# Substitutions in a helical minibinder against a bacterial nucleotidyl transferase domain

The target was a bacterial protein containing a polymerase nucleotidyl transferase domain. The site was a stretch of β-strand flanked by helices and loops, with a largely nonpolar middle and charged edges.

Target sequence: MNPTLQPILNQLKQDLTTLYGDRLSHLTLFGSQARGDSEPESDIDVLVVLRSRSVSEGESPSDCGAESPVNPGEEIKRTGKIVADLSLHHDVVISCLFMDETHYQTRNSALLRNIREEGVLL

Starting binder, 68 residues long: NKAEEIIKEVLDFLLDIASEIINQVEKEADDDDEDFLEKAQLEIQKGIIKFPKSLKKILKKIEKMLNN

Predicted complex (target, then binder):
């Protein structure tokens, strides 16, 4: 991993943790930066896994299908200023892939297989 | 300063466009296009940030030339 990334990733994790609170399940670095074959201006790719809506509101988890779909466009807008400020300040490109826990556990796309093999938990 | 204000307004506009593009792509994609949709999220974001990065560098050069 490029050693200049650690301060950037720490700040991203802190900002997203503040923004999402308990909704944030985990963050995973993937792509060339996770593999350690980064070049100057290599992209920083991060998977953002969000929890489904809490069942503390009295709903039975088995009855609701455990799905609270993540809208990627909405999450990109919600995180956009955080991600962009870091990107511009550090002269890097950060992109985030958003999904809920159910999709993370059940999808088997080529991209997710790479993330599971190479990803670095943040 | 004015360069940073311009960049932030451009970015806000581009983020709104990114949201609309992703919504449109999801409407046009089939249910089995999970890999494409995931990659589209990433590529749209990367494209949107690269333009403000380049513009910031250009505006900083212009400001340096015009400062005094």
């Amino acid at each position: 991993m490029n050693p200049t990334l650690q301060p950037i990733l720490n700040q991203l994790k802190q900002d997203l943790t503040t923004l999402y609170g308990d909704r944030l399940s985990h963050l995973t670095l993937f792509g060339s930066q996770a593999r350690g074959d980064s070049e100057p201006e290599s992209d920083i790719d991060v998977l953002v896994v969000l929890r489904s809506r809490s069942v503390s509101e009295g709903e039975s988890p088995s009855d609701c299908g455990a799905e609270s779909p993540v809208n990627p466009g909405e999450e990109i807008k919600r995180t956009g200023k955080i991600v962009a400020d870091l990107s511009l300040h550090h002269d890097v490109v950060i992109s985030c892939l958003f999904m809920d826990e159910t999709h993370y556990q059940t999808r088997n796309s080529a991209l997710l297989r790479n993330i599971r093999e190479e990803g670095v938990l943040l | 300063n004015k360069a940073e204000e311009i960049i932030k307004e451009v970015l806000d506009f581009l983020l709104d466009i990114a949201s609309e593009i992703i919504n449109q792509v999801e409407k046009e994609a089939d249910d089995d296009d999970e890999d494409f949709l995931e990659k589209a999220q990433l590529e749209i974001q990367k494209g949107i940030i690269k333009f403000p990065k380049s513009l910031k560098k250009i505006l900083k050069k212009i400001e340096k030339m015009l400062n005094n």

The binder's first helix lay along the target helix that runs from P72 to L88. Its second followed the target strand from V93 to F98 and reached the region around R107 and L111. Every structure and binding effect described here was computed, and none was measured. Each mutant was made from the best design so far, and substitutions always refer to the binder.

## L15→M + Q41→G + L42→E

On this prediction, L15→M + Q41→G + L42→E would make binding far weaker. L42 had rested against target F30, S95, C96 and L97, Q41 had hydrogen-bonded to the backbone of target F98, and L15 had covered target G80. The mutant could not be placed reliably, so its contacts are unknown. A carboxylate in a nonpolar patch and a glycine within a helix are both plausible causes. The starting design was kept.

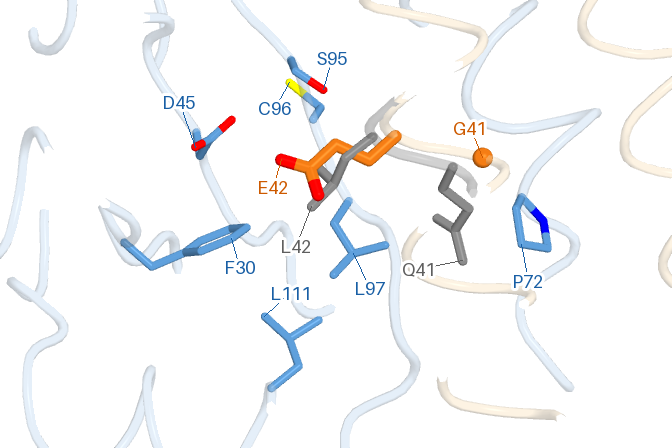
L42→E and Q41→G near target F30, P72, S95 and L97, with old side chains gray, new ones orange and target residues blue. Each close-up shows one of several predicted models, with close polar atoms joined by dashes; only those that persist from model to model count as bonds in the text.

## S19→T

With S19→T present, the binder's predicted grip on the target held steady. Threonine kept serine's hydrogen bond to the backbone of target G73 and its packing there, but no longer leaned on target K77. The extra methyl group apparently offered little, and it was not adopted.

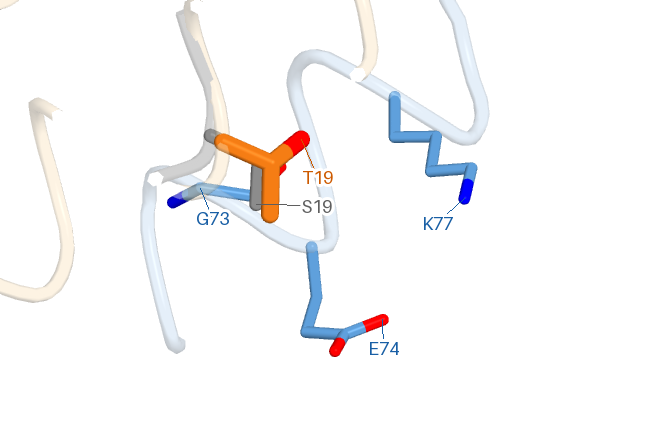
S19→T beside target G73, E74 and K77.

## E38→K

The modelled interaction between the target and the E38→K mutant was essentially unaffected. Glutamate had formed a salt bridge with target R107 and a hydrogen bond with S109. Lysine gave these up, stayed against target L97, reached M99 and L111, and hydrogen-bonded to H103. Nearby, binder Q41 lost its bond to the target backbone. Gains and losses seem to have cancelled, and E38 stayed.

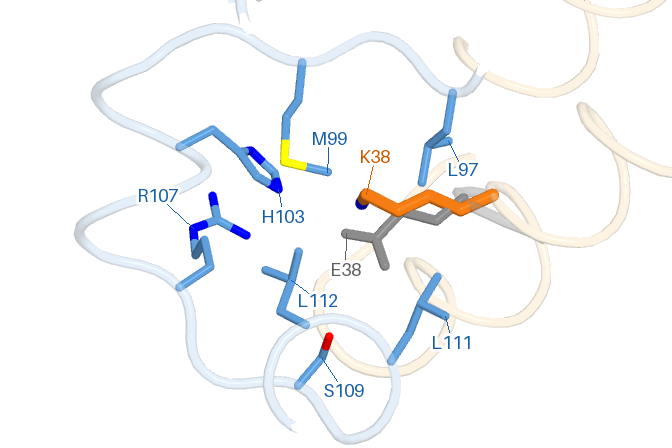
E38→K among target L97, M99, H103, R107 and L111.

## D35→Y + L42→Y + K53→S

Predicted engagement of the target by the D35→Y + L42→Y + K53→S mutant waned sharply. The substitutions removed an aspartate bonded to the backbone of target L111, the leucine on the target strand, and a lysine paired with target D91. No trustworthy bound arrangement emerged. Tyrosine may have been too bulky at position 42, but the three effects could not be separated, and all three substitutions were dropped.

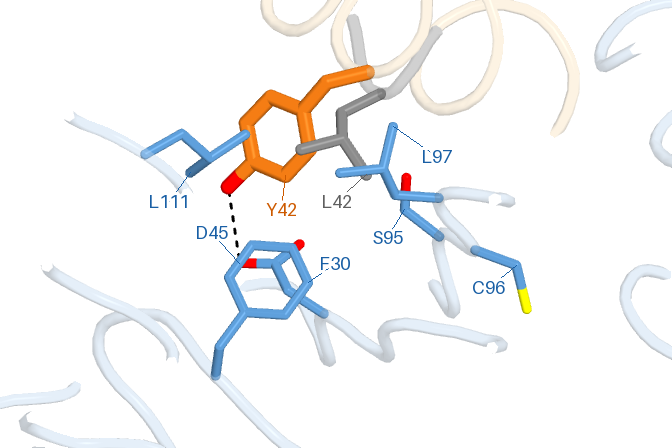
L42→Y with target F30, S95, C96 and L97.

## I7→V + E43→S + K50→R

With I7→V + E43→S + K50→R, computed binding came out about equal to that of the best design so far. Binder position 7 only grazed target L88 with either side chain, and position 43 made no lasting contact. At position 50, packing against target V93 gave way to a salt bridge with target D43, seemingly an even trade. None was carried forward.

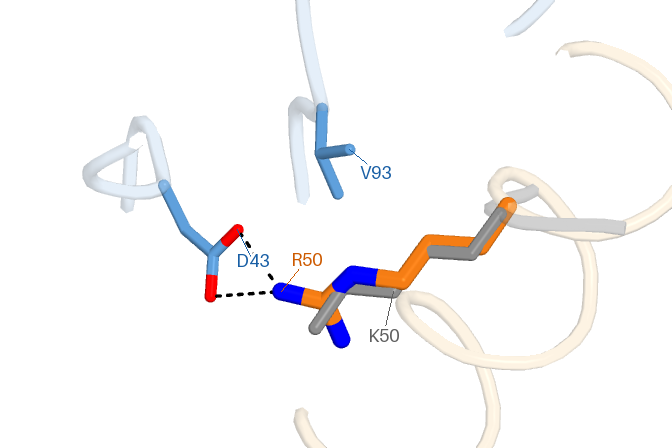
K50→R near target D43 and V93.

## L42→V

L42→V was predicted to make no real difference to binding. The shorter valine only brushed target F30, D45, S95 and L97, while binder E38 picked up a contact with target M99. Leucine's close fit therefore appeared dispensable, at least when its replacement was small and nonpolar. L42 was retained.

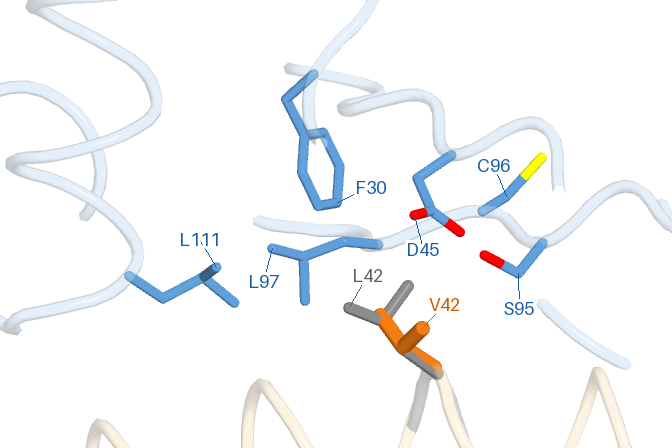
L42→V facing target F30, D45, S95 and L97.

## N23→Q + L42→N + K56→S

Once N23→Q + L42→N + K56→S were present, the binder's predicted hold loosened. N42 hydrogen-bonded to target S95 in place of leucine's packing. S56 lost lysine's bond to the backbone of target L88, and binder D35 lost its bond to target L111. Position 23 remained at the fringe of target N71. Polarity at position 42 was a likely cost, though this rejected mutant did not isolate it.

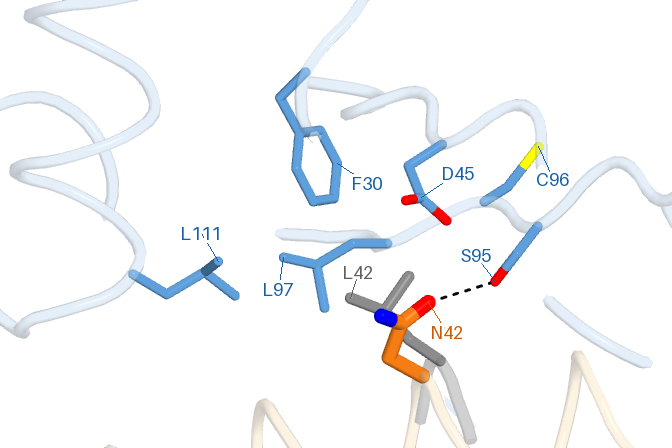
L42→N beside target F30, S95, C96 and L97.

## K39→E

In the model, the interaction with the K39→E mutant was little changed. Lysine had only skimmed target L111, and glutamate made no persistent contact. Binder E34 gained a hydrogen bond to target H103, while contacts with target I76, C96 and L111 slipped elsewhere. Charge at this peripheral position seemed unimportant, and K39 stayed.

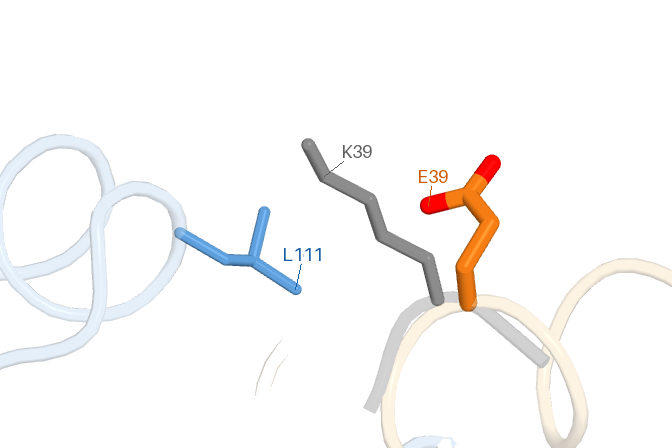
K39→E near target L111.

## L42→D

Computed engagement of the target by the L42→D mutant weakened. Aspartate hydrogen-bonded to target S95, but gave up leucine's packing and put a negative charge close to target D45. Binder Q45 also came away from target I76. Since valine had been tolerated with little packing, charge repulsion and the cost of stripping water from a carboxylate were the likelier explanations. Leucine was kept.

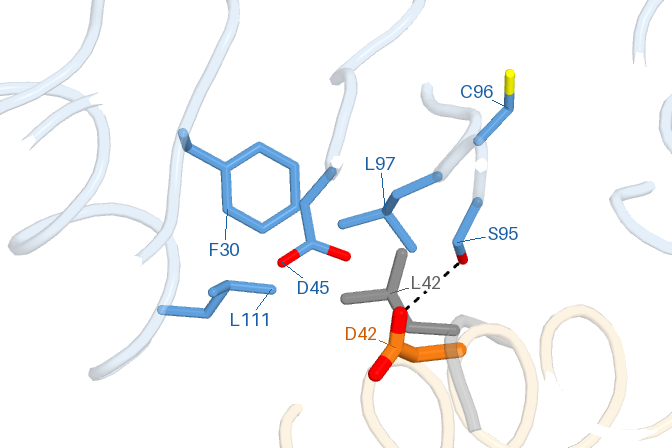
L42→D with target F30, D45, S95 and L97.

## I22→V + K56→R + K57→L

With I22→V + K56→R + K57→L, predicted binding came out roughly level with the best design so far. V22 still lay against target G73 and I76 and added P72. R56 kept the bond to the backbone of target L88 and also packed against that residue. L57 abandoned lysine's salt bridges to target E41 and D91, which either mattered little or were compensated. The starting design remained in place.

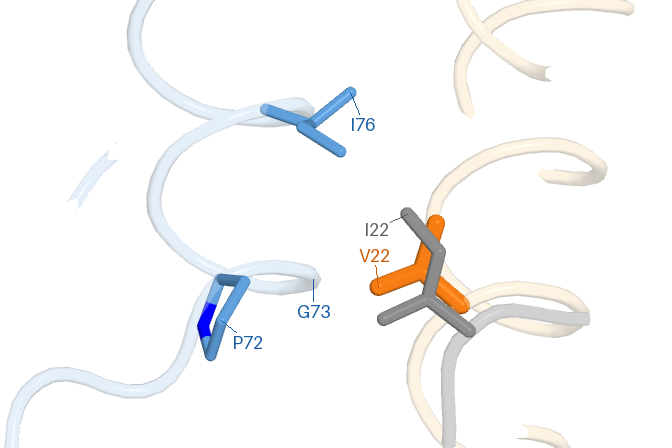
I22→V against target P72, G73 and I76.

## E26→Y

On this prediction, E26→Y would strengthen binding. Both side chains lay on target P72, but an aromatic face generally suits a proline ring better than a carboxylate does, which may explain the gain. Elsewhere, binder K53 moved its hydrogen bond from the backbone of target D91 to that of V92, and binder D35 and K50 lost contacts with target L111 and V93, respectively. This mutant became the best design so far.

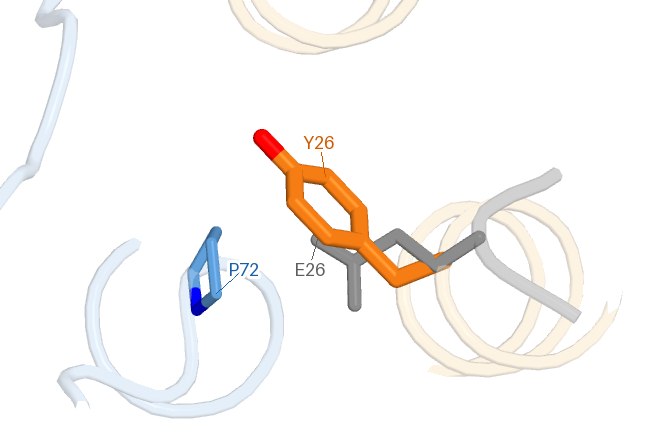
E26→Y beside target P72.

## S19→K + D35→E + E38→Y

With S19→K + D35→E + E38→Y added to the Y26 design, the binder's modelled hold tightened. K19 exchanged serine's bond to the backbone of target G73 for a salt bridge with E74. Where D35 had bonded to the backbone of target A110, the longer E35 hydrogen-bonded to target S109 and to the backbones of A110 and L111. Y38 lost glutamate's bond to target S109, but kept its packing on L97 and L111, spread onto M99, H103 and L112, and hydrogen-bonded to H103.

Tyrosine's ring and hydroxyl plausibly suited a nonpolar patch with a histidine at its edge, although no single substitution could be credited. All three were carried forward.

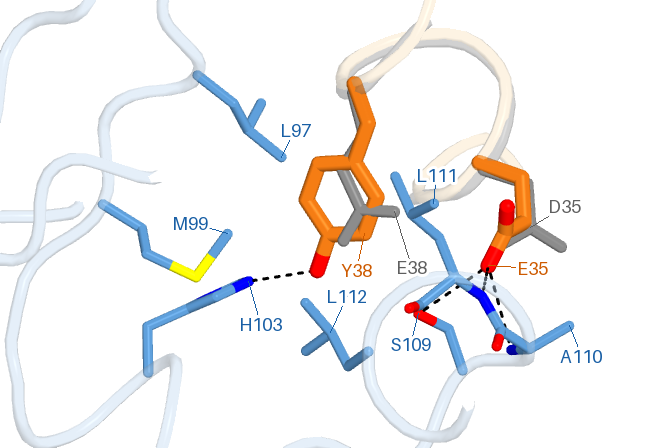
E38→Y and D35→E among target L97, M99, H103, S109, A110 and L111.

## I49→W

The predicted interaction between the target and the I49→W mutant suffered badly. Isoleucine had fitted between helix and strand, against target A84, S87, L88 and V93. Tryptophan kept A84 but turned toward target G80, V83 and I94, hydrogen-bonding to the I94 backbone, and binder K56 lost its packing on target L88. These contacts alone did not explain so large a loss; the bulky ring may have disturbed the seating of the binder helix. I49 was kept.

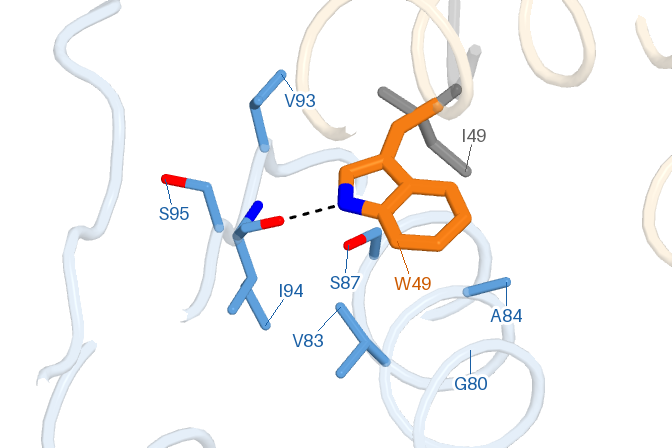
I49→W with target G80, V83, A84, V93 and I94.

## D32→K

Modelled engagement of the target by the D32→K mutant persisted much as before. This position lay in the loop between the binder's helices, where neither side chain made a lasting contact with the target. The substitution was not adopted.

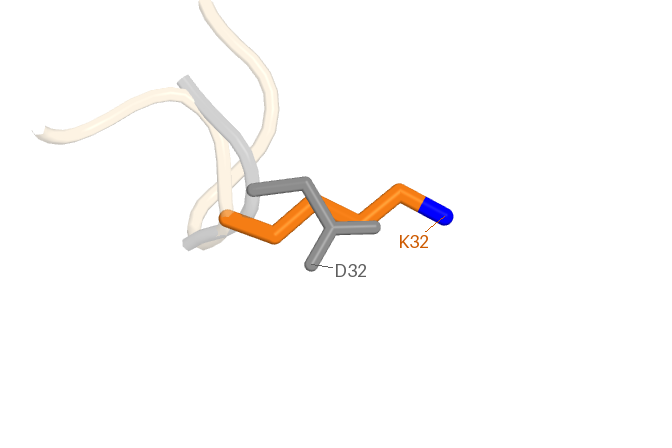
D32→K, with no target residue close enough to be drawn.

## Q45→T

With Q45→T, computed binding came out about the same as for the best design so far. Threonine preserved the hydrogen bond to the backbone of target C96 and the packing on I76 and S95, which probably explains the tolerance. Binder L11, L42 and I49 gained packing, while salt bridges from binder D12 and K46 to target K77 and D45, respectively, were lost. Q45 stayed.

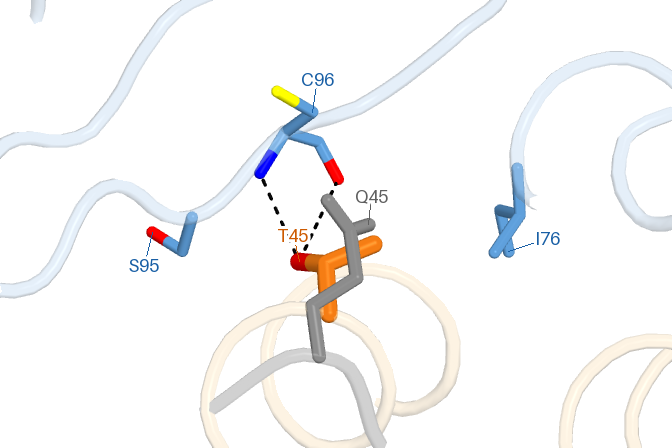
Q45→T beside target I76, S95 and C96.

## P52→L

P52→L was predicted to make binding stronger. Both proline and leucine rested on target L88. Binder K50 regained target V93, while binder I49 left target L88 and binder D12 lost its salt bridge to target K77, so the contacts offered no clear explanation. Replacing a proline within the second helix probably restored regular backbone hydrogen bonding, and leucine may also have matched L88 better. The substitution was kept.

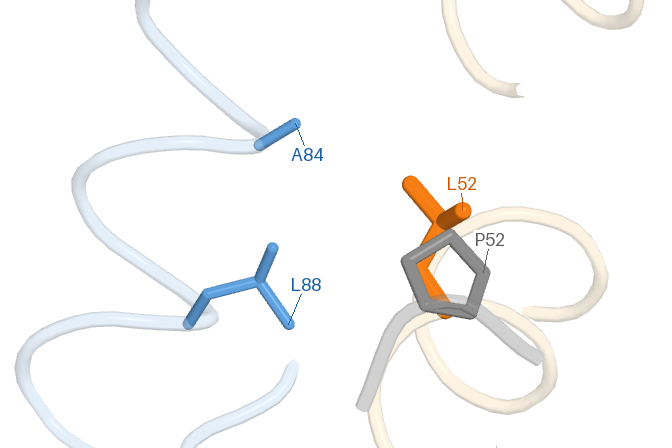
P52→L near target A84 and L88.

## The resulting design

The best design overall carried S19→K + E26→Y + D35→E + E38→Y + P52→L. It was predicted to bind far better than the starting design, and its interface was modelled with confidence.

Final sequence: NKAEEIIKEVLDFLLDIAKEIINQVYKEADDDDEEFLYKAQLEIQKGIIKFLKSLKKILKKIEKMLNN

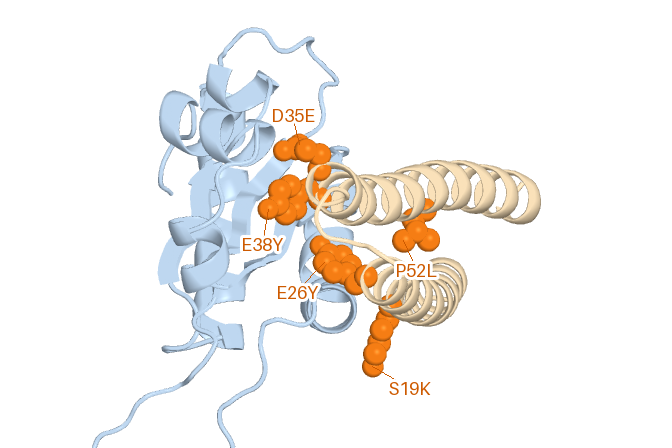
The whole final complex, with the target pale blue, the binder pale orange and the side chains that differ from the start as orange spheres.

## What this target wants from a binder

The predictions favored a helix laid along the target strand, with modest aliphatic side chains at its center. Binder position 42 took leucine or valine near target F30 and L97, and isoleucine suited position 49 between target A84 and V93. Binder Q41 and Q45 hydrogen-bonded to the strand's backbone, with threonine serving about as well at 45.

Around that center, they favored tyrosine at binder position 26 against target P72, and leucine over proline at 52 against target L88. As a group, they also favored lysine at 19 beside target E74, glutamate at 35 reaching target S109 to L111, and tyrosine at 38 on the target's L97, M99 and L111 patch. Binder K46 and K53 complemented the acidic target residues D43, D45 and D91, though neither lysine was tested alone.

The predictions argued against aspartate at binder position 42 and tryptophan at 49. Glutamate, asparagine or tyrosine at 42 and glycine at 41 were also suspect, but appeared only in combinations. Reversing the charge at peripheral binder positions 32 and 39 brought no predicted benefit.